Reading a nanobody interface on a Pseudomonas DUF2513 protein

The binder covers a patch of short strands, loops and the edge of a helix on a DUF2513 domain-containing protein from Pseudomonas. Every structure and outcome here is a computational prediction, and none comes from an experiment.

Target: MQRDMDLMRLVVLEVEKDHQGPNDLVSYEDFESDMVIDGFTPAQVEYHLKLAVQSRLFDMPRNAGGLYIFSGLTPSGHDFADSVRDEKIWKMTKEGALKAGGFTFELLGQLAKGLVKQQIEKRTGVTL

Starting nanobody: QVQLVESGGGLVRPGGSLRLSCAASGSSISKYQLGWYRQAPGKQRELVARIIGDSFTEYADSVKGRFTISRDNAKNAVYLQMNSLKPEDTAVYYCNAQHSSKLSENYWGQGTQVTVSS

Residues are numbered sequentially along each chain, not by an antibody scheme. Each mutant is compared with the parent, the best design so far, which stays unless a replacement is named.

1. Problem: The binder's Arg50, in CDR2, grazes target Asn23 and Leu25. Classify R50S as predicted to enhance, reduce or preserve affinity. Solution: Predicted affinity is greatly reduced. No reliable pose emerges, a loss that such light contacts do not explain.

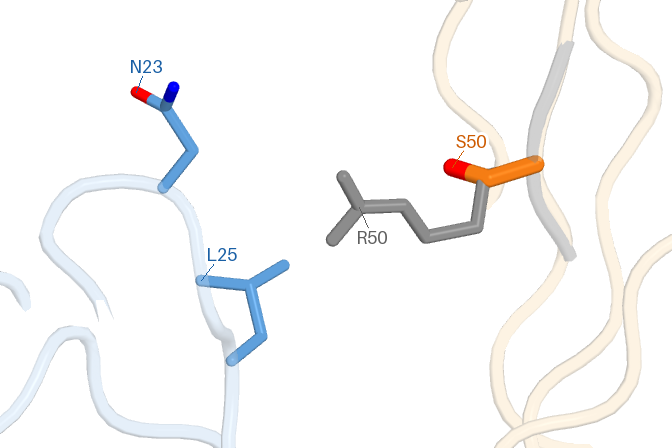
R50S overlaid on the parent's pose near Asn23 and Leu25, with the old side chain gray, the new one orange and target residues blue. Each close-up shows one of several predicted models, with close polar atoms joined by dashes; the text counts only contacts that most of the models share.

2. Problem: Ser100, in CDR3, rests against target Ser27, making a backbone-to-backbone hydrogen bond and one other. Would S100M change predicted binding? Solution: Yes, it is predicted to strengthen, and this mutant becomes the parent. Met100 keeps the backbone bond and packing but loses the other bond, while binder Ile52 gains contact with target Leu67. Better nonpolar packing may outweigh the lost bond.

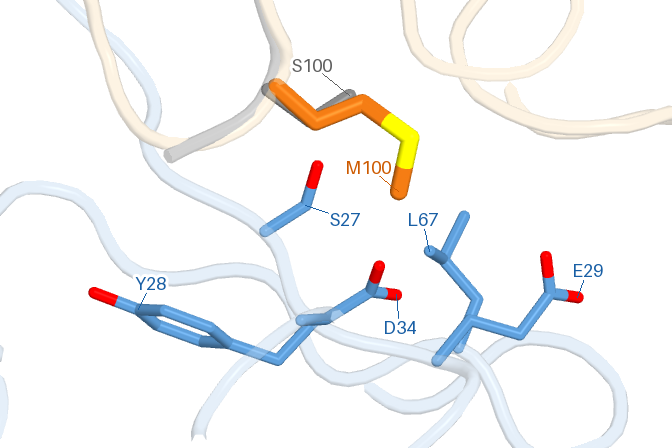
S100M with target Ser27, Tyr28, Asp34 and Leu67.

3. Problem: Lys31, in CDR1, forms salt bridges with target Asp30 and Asp34 and a hydrogen bond with Ser33. Does K31F impair modelled binding? Solution: Yes, severely, and the model cannot place the binder with confidence. An uncharged ring probably suits this acidic loop poorly.

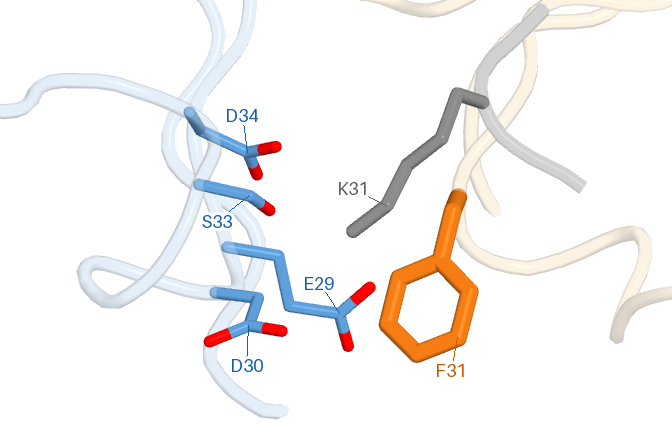
K31F with target Asp30, Ser33 and Asp34.

4. Problem: Lys31 pairs with those two target aspartates and Ser33. What does K31H do to predicted binding? Solution: It weakens predicted binding. His31 only brushes the three residues, although binder Ser101 gains a hydrogen bond to the target's Asp34 backbone. Shorter and mostly uncharged, histidine seems only a partial substitute.

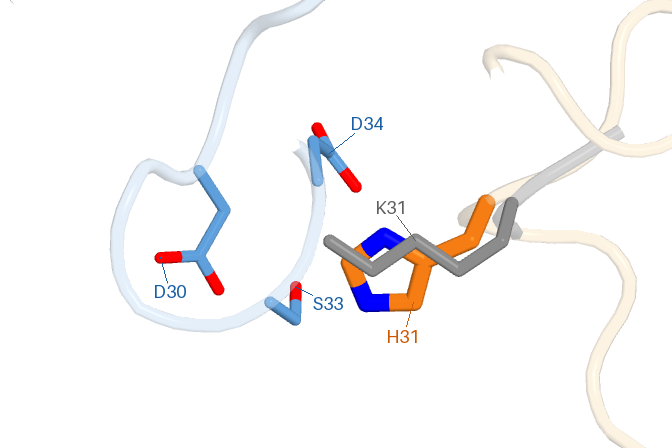
K31H beside target Asp30, Ser33 and Asp34.

5. Problem: Lys31 still reaches target Asp30, Ser33 and Asp34. Determine whether computed binding rises after K31G. Solution: No, it falls sharply in the model, leaving no dependable pose. Glycine adds no bulk, so the missing charge and reach are likely causes, perhaps along with a looser loop.

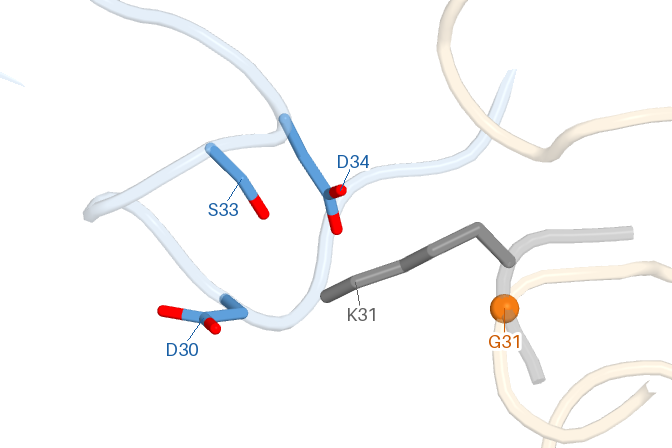
K31G near target Asp30, Ser33 and Asp34.

6. Problem: Met100 lies against target Ser27, and their backbones share a hydrogen bond. Classify the predicted effect of M100L on affinity. Solution: Strongly affinity-reducing in the prediction, with no trustworthy complex. Since both serine and methionine fit, leucine's branched shape may be the obstacle.

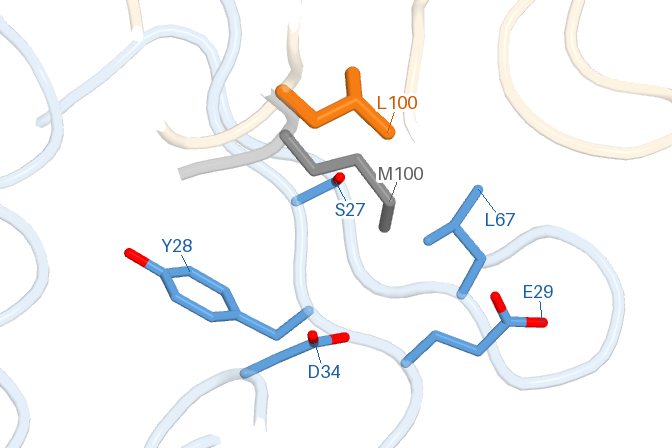
M100L with target Ser27, Tyr28 and Asp34.

7. Problem: Arg50 now packs against target Leu25. Would R50I be expected to bind any differently from the parent? Solution: Yes, it is expected to bind far more weakly, and its placement is uncertain. A hydrophobic side chain is apparently not enough, even beside a leucine.

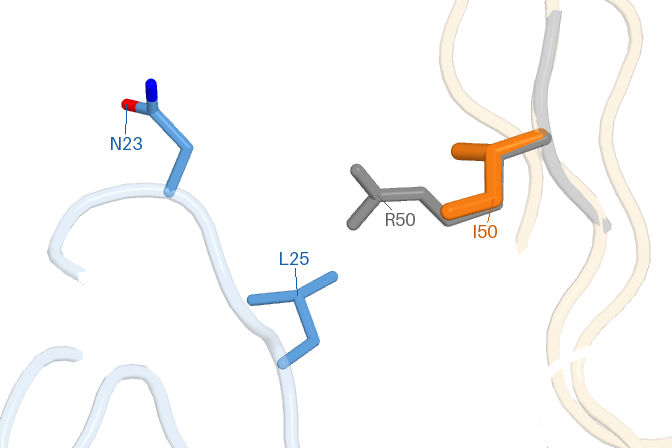
R50I overlaid on the parent's pose near target Asn23 and Leu25.

8. Problem: Gln33, in the binder's CDR1, hydrogen-bonds to the backbone of target Leu25. Does Q33M impair predicted binding? Solution: Yes, badly, and no credible pose is found. Methionine is similar in size but lacks the amide, which suggests that the hydrogen bond matters.

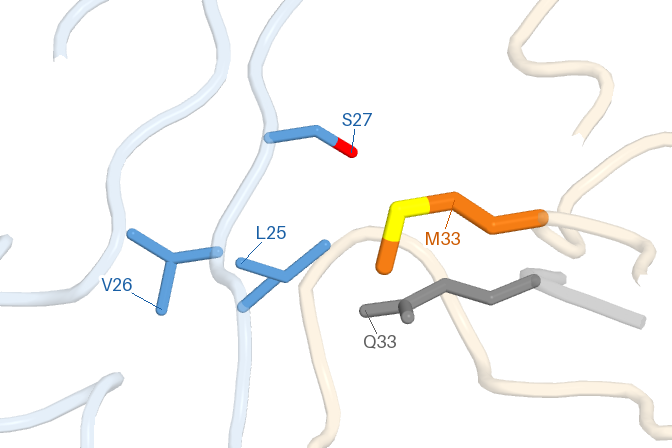
Q33M with target Leu25, Val26 and Ser27.

9. Problem: Phe56, in CDR2, sits against target Arg62 and Ile69. What does F56E do to modelled binding? Solution: It greatly weakens binding in the model, which settles on no clear pose. Glutamate could in principle pair with Arg62, but losing the ring and putting a charge beside Ile69 probably cost more.

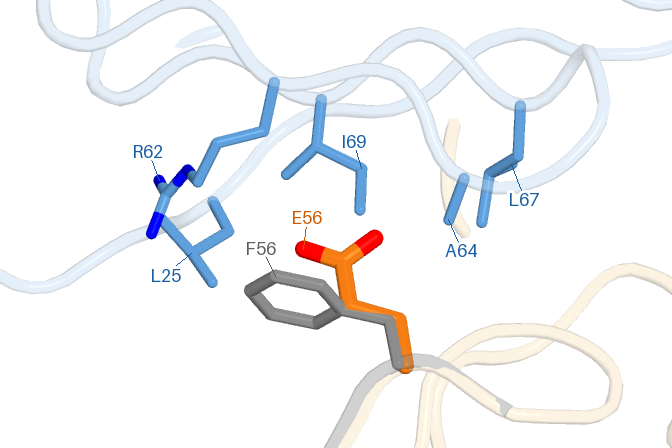
F56E overlaid on the parent's pose near target Arg62 and Ile69.

10. Problem: Arg50 leans on target Leu25. Determine whether predicted binding rises after R50Y. Solution: No, it is predicted to fall steeply, without a convincing pose. Small, branched and aromatic replacements all fare poorly, so arginine's charge or flexible reach may be needed, though its sparse contacts leave the reason open.

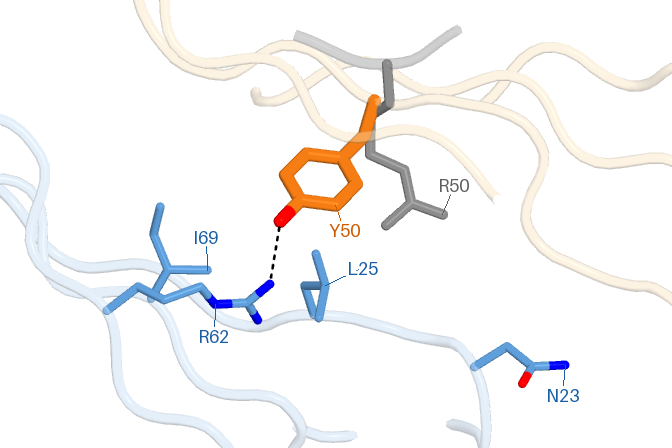
R50Y with target Asn23, Leu25, Arg62 and Ile69.

11. Problem: Ser101, in CDR3, touches target Tyr28. Classify S101N by its predicted effect on affinity. Solution: It is predicted to enhance affinity and joins S100M in the new parent. Asn101 keeps the Tyr28 contact, reaches target Asp18 and hydrogen-bonds to the Ser27 backbone. The amide likely fastens CDR3 more firmly to this strand.

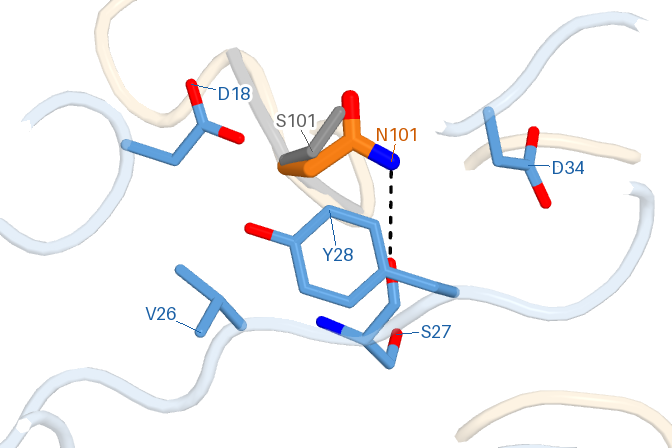
S101N with target Asp18, Ser27 and Tyr28.

12. Problem: Asn101 contacts target Asp18 and Tyr28 and bonds to the Ser27 backbone. Would N101F alter computed binding? Solution: Yes, computed binding is much weaker, and the pose becomes unreliable. The ring cannot supply that hydrogen bond and may be too large for the space.

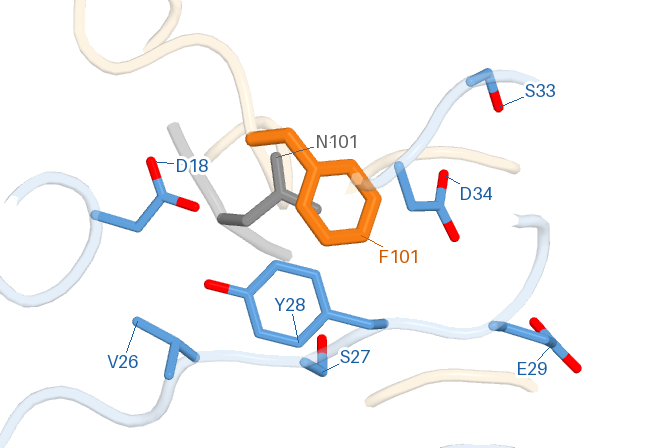
N101F with target Asp18, Ser27 and Tyr28.

13. Problem: Asn101 holds the same contacts with target Asp18, Ser27 and Tyr28. Does N101D impair predicted binding? Solution: Yes, heavily, and the model gives no firm placement. Aspartate keeps asparagine's shape, so the likely trouble is its lack of a side-chain hydrogen donor or its negative charge near Asp18.

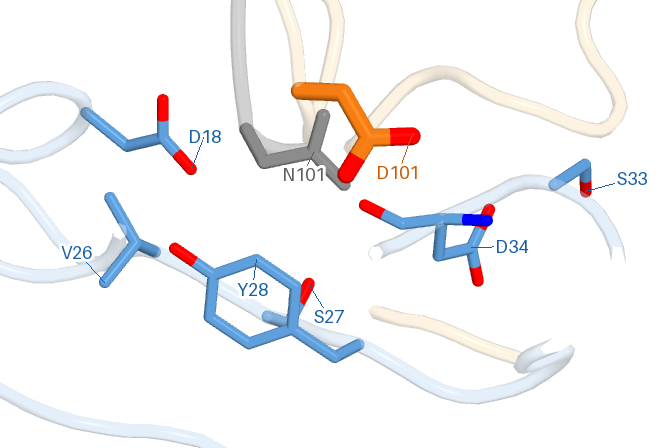
N101D overlaid on the parent's pose near target Asp18, Ser27 and Asp34.

14. Problem: Leu103, in CDR3, packs against target Asp24 and Val26. What does L103N do to predicted binding? Solution: It strengthens predicted binding and enters the parent alongside S100M+S101N. Asn103 lies against target Asp18, His19 and Gln20, with a backbone-to-backbone hydrogen bond to Asp18 and another bond to the Leu25 backbone. Elsewhere, binder Gln98 bonds to target Asp24, Met100 meets Asp34, and Ser104 meets Gln20. A polar residue seems to let CDR3 settle more closely into this polar stretch.

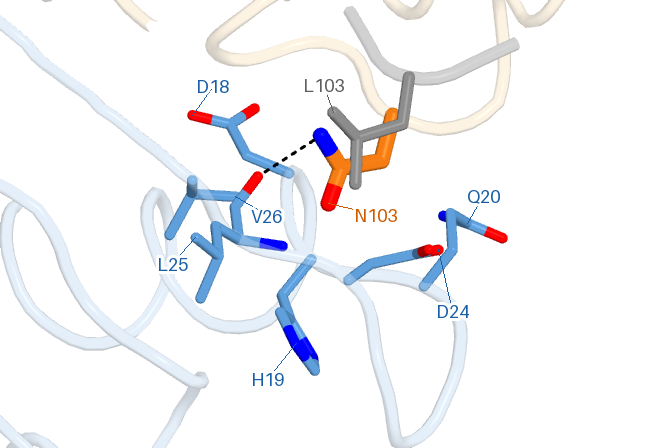
L103N with target Asp18, His19, Gln20, Asp24 and Leu25.

15. Problem: In this parent, Lys31 makes a hydrogen bond with target Ser33 and a salt bridge with Asp34. Determine whether modelled binding rises after K31N. Solution: No, modelled binding drops a long way, and no secure pose remains. Polarity without lysine's length and charge appears insufficient.

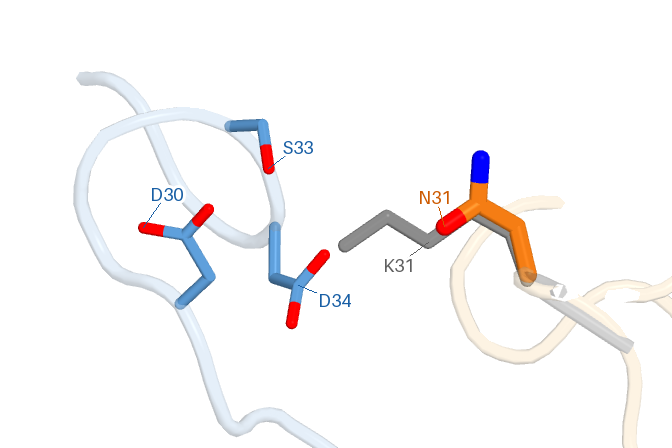
K31N overlaid on the parent's pose near target Asp30, Ser33 and Asp34.

16. Problem: Asn101 bonds to the target's Ser27 backbone and rests on Tyr28. Classify N101I by its expected effect on affinity. Solution: Expected affinity is greatly reduced. Ile101 touches target Tyr28 and Asp34 but makes no bond to Ser27. Binder Lys31 also loses its bond to target Ser33, Met100 leaves Asp34, and Asn103 leaves His19. The branched, nonpolar side chain apparently unsettles neighboring contacts too.

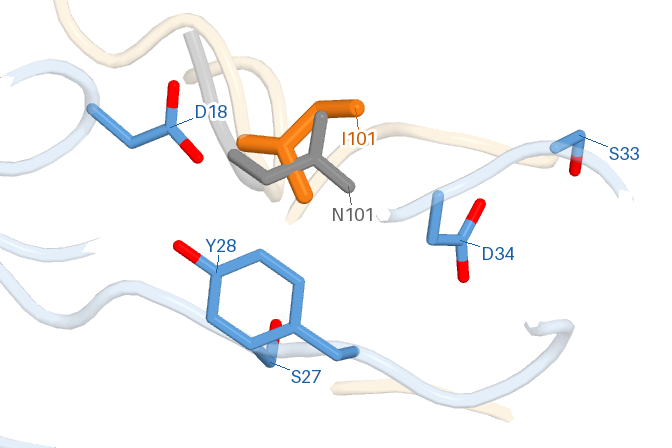
N101I with target Ser27, Tyr28, Ser33 and Asp34.

17. Problem: Phe56 covers target Arg62, Ala64 and Ile69. Would F56Y be predicted to bind any differently from the parent? Solution: No, the prediction is essentially unchanged, and the parent keeps Phe56. Tyr56 retains all three contacts and adds a hydrogen bond to Arg62. The ring probably does the work, while the new bond may merely replace one with water.

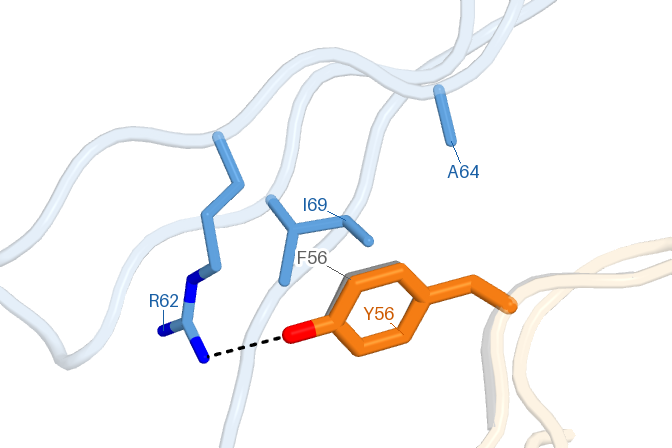
F56Y with target Arg62, Ala64 and Ile69.

18. Problem: Lys31 engages target Ser33 and Asp34. Does K31A impair computed binding? Solution: Yes, drastically, and the binder has no well-defined position. A methyl group can make neither polar interaction, which again points to lysine's long, charged side chain.

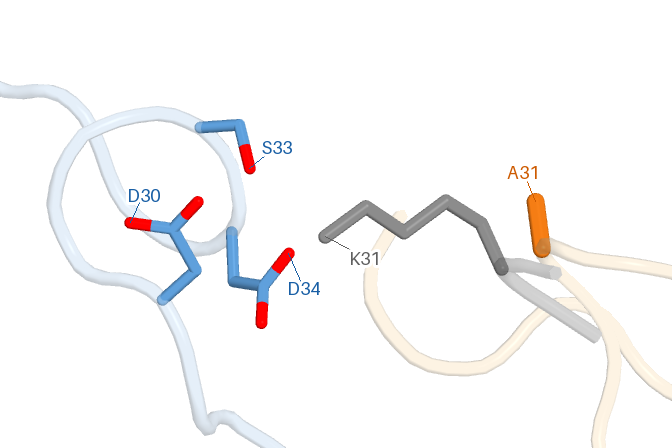
K31A near target Asp30, Ser33 and Asp34.

The best design is S100M+S101N+L103N, with all its edits in CDR3. It is predicted to bind far better than the starting nanobody, and its interface is modelled with confidence.

Final nanobody: QVQLVESGGGLVRPGGSLRLSCAASGSSISKYQLGWYRQAPGKQRELVARIIGDSFTEYADSVKGRFTISRDNAKNAVYLQMNSLKPEDTAVYYCNAQHMNKNSENYWGQGTQVTVSS

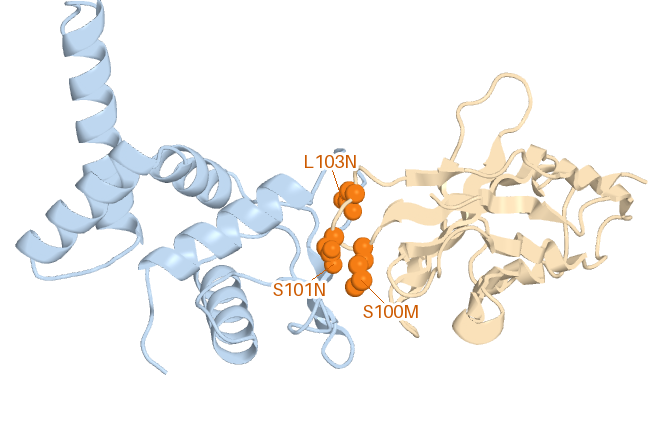
The final complex, with the target pale blue, the binder pale orange and side chains that differ from the start as orange spheres.

The predictions favor a binder that hydrogen-bonds to the target's exposed backbone at Asp18, Leu25 and Ser27. In CDR3, they prefer unbranched methionine at 100 and neutral asparagines at 101 and 103. In CDR1, they favor Gln33 for the Leu25 backbone and positively charged Lys31 for the acidic loop around Asp34.

In CDR2, they favor Arg50, which in the final model packs against target Leu25 and bonds to the Asn23 backbone, and an aromatic ring at 56 over Arg62, Ala64 and Ile69. Binder Ile52 covers target Leu25, Leu67 and Ile69, and binder Glu58 forms a salt bridge with Arg62, though neither is tested by an edit.

The predictions argue against replacing Lys31 or Arg50, losing the amide at 33, or placing leucine at 100, an acid at 56 or 101, or a bulky hydrophobic residue at 101.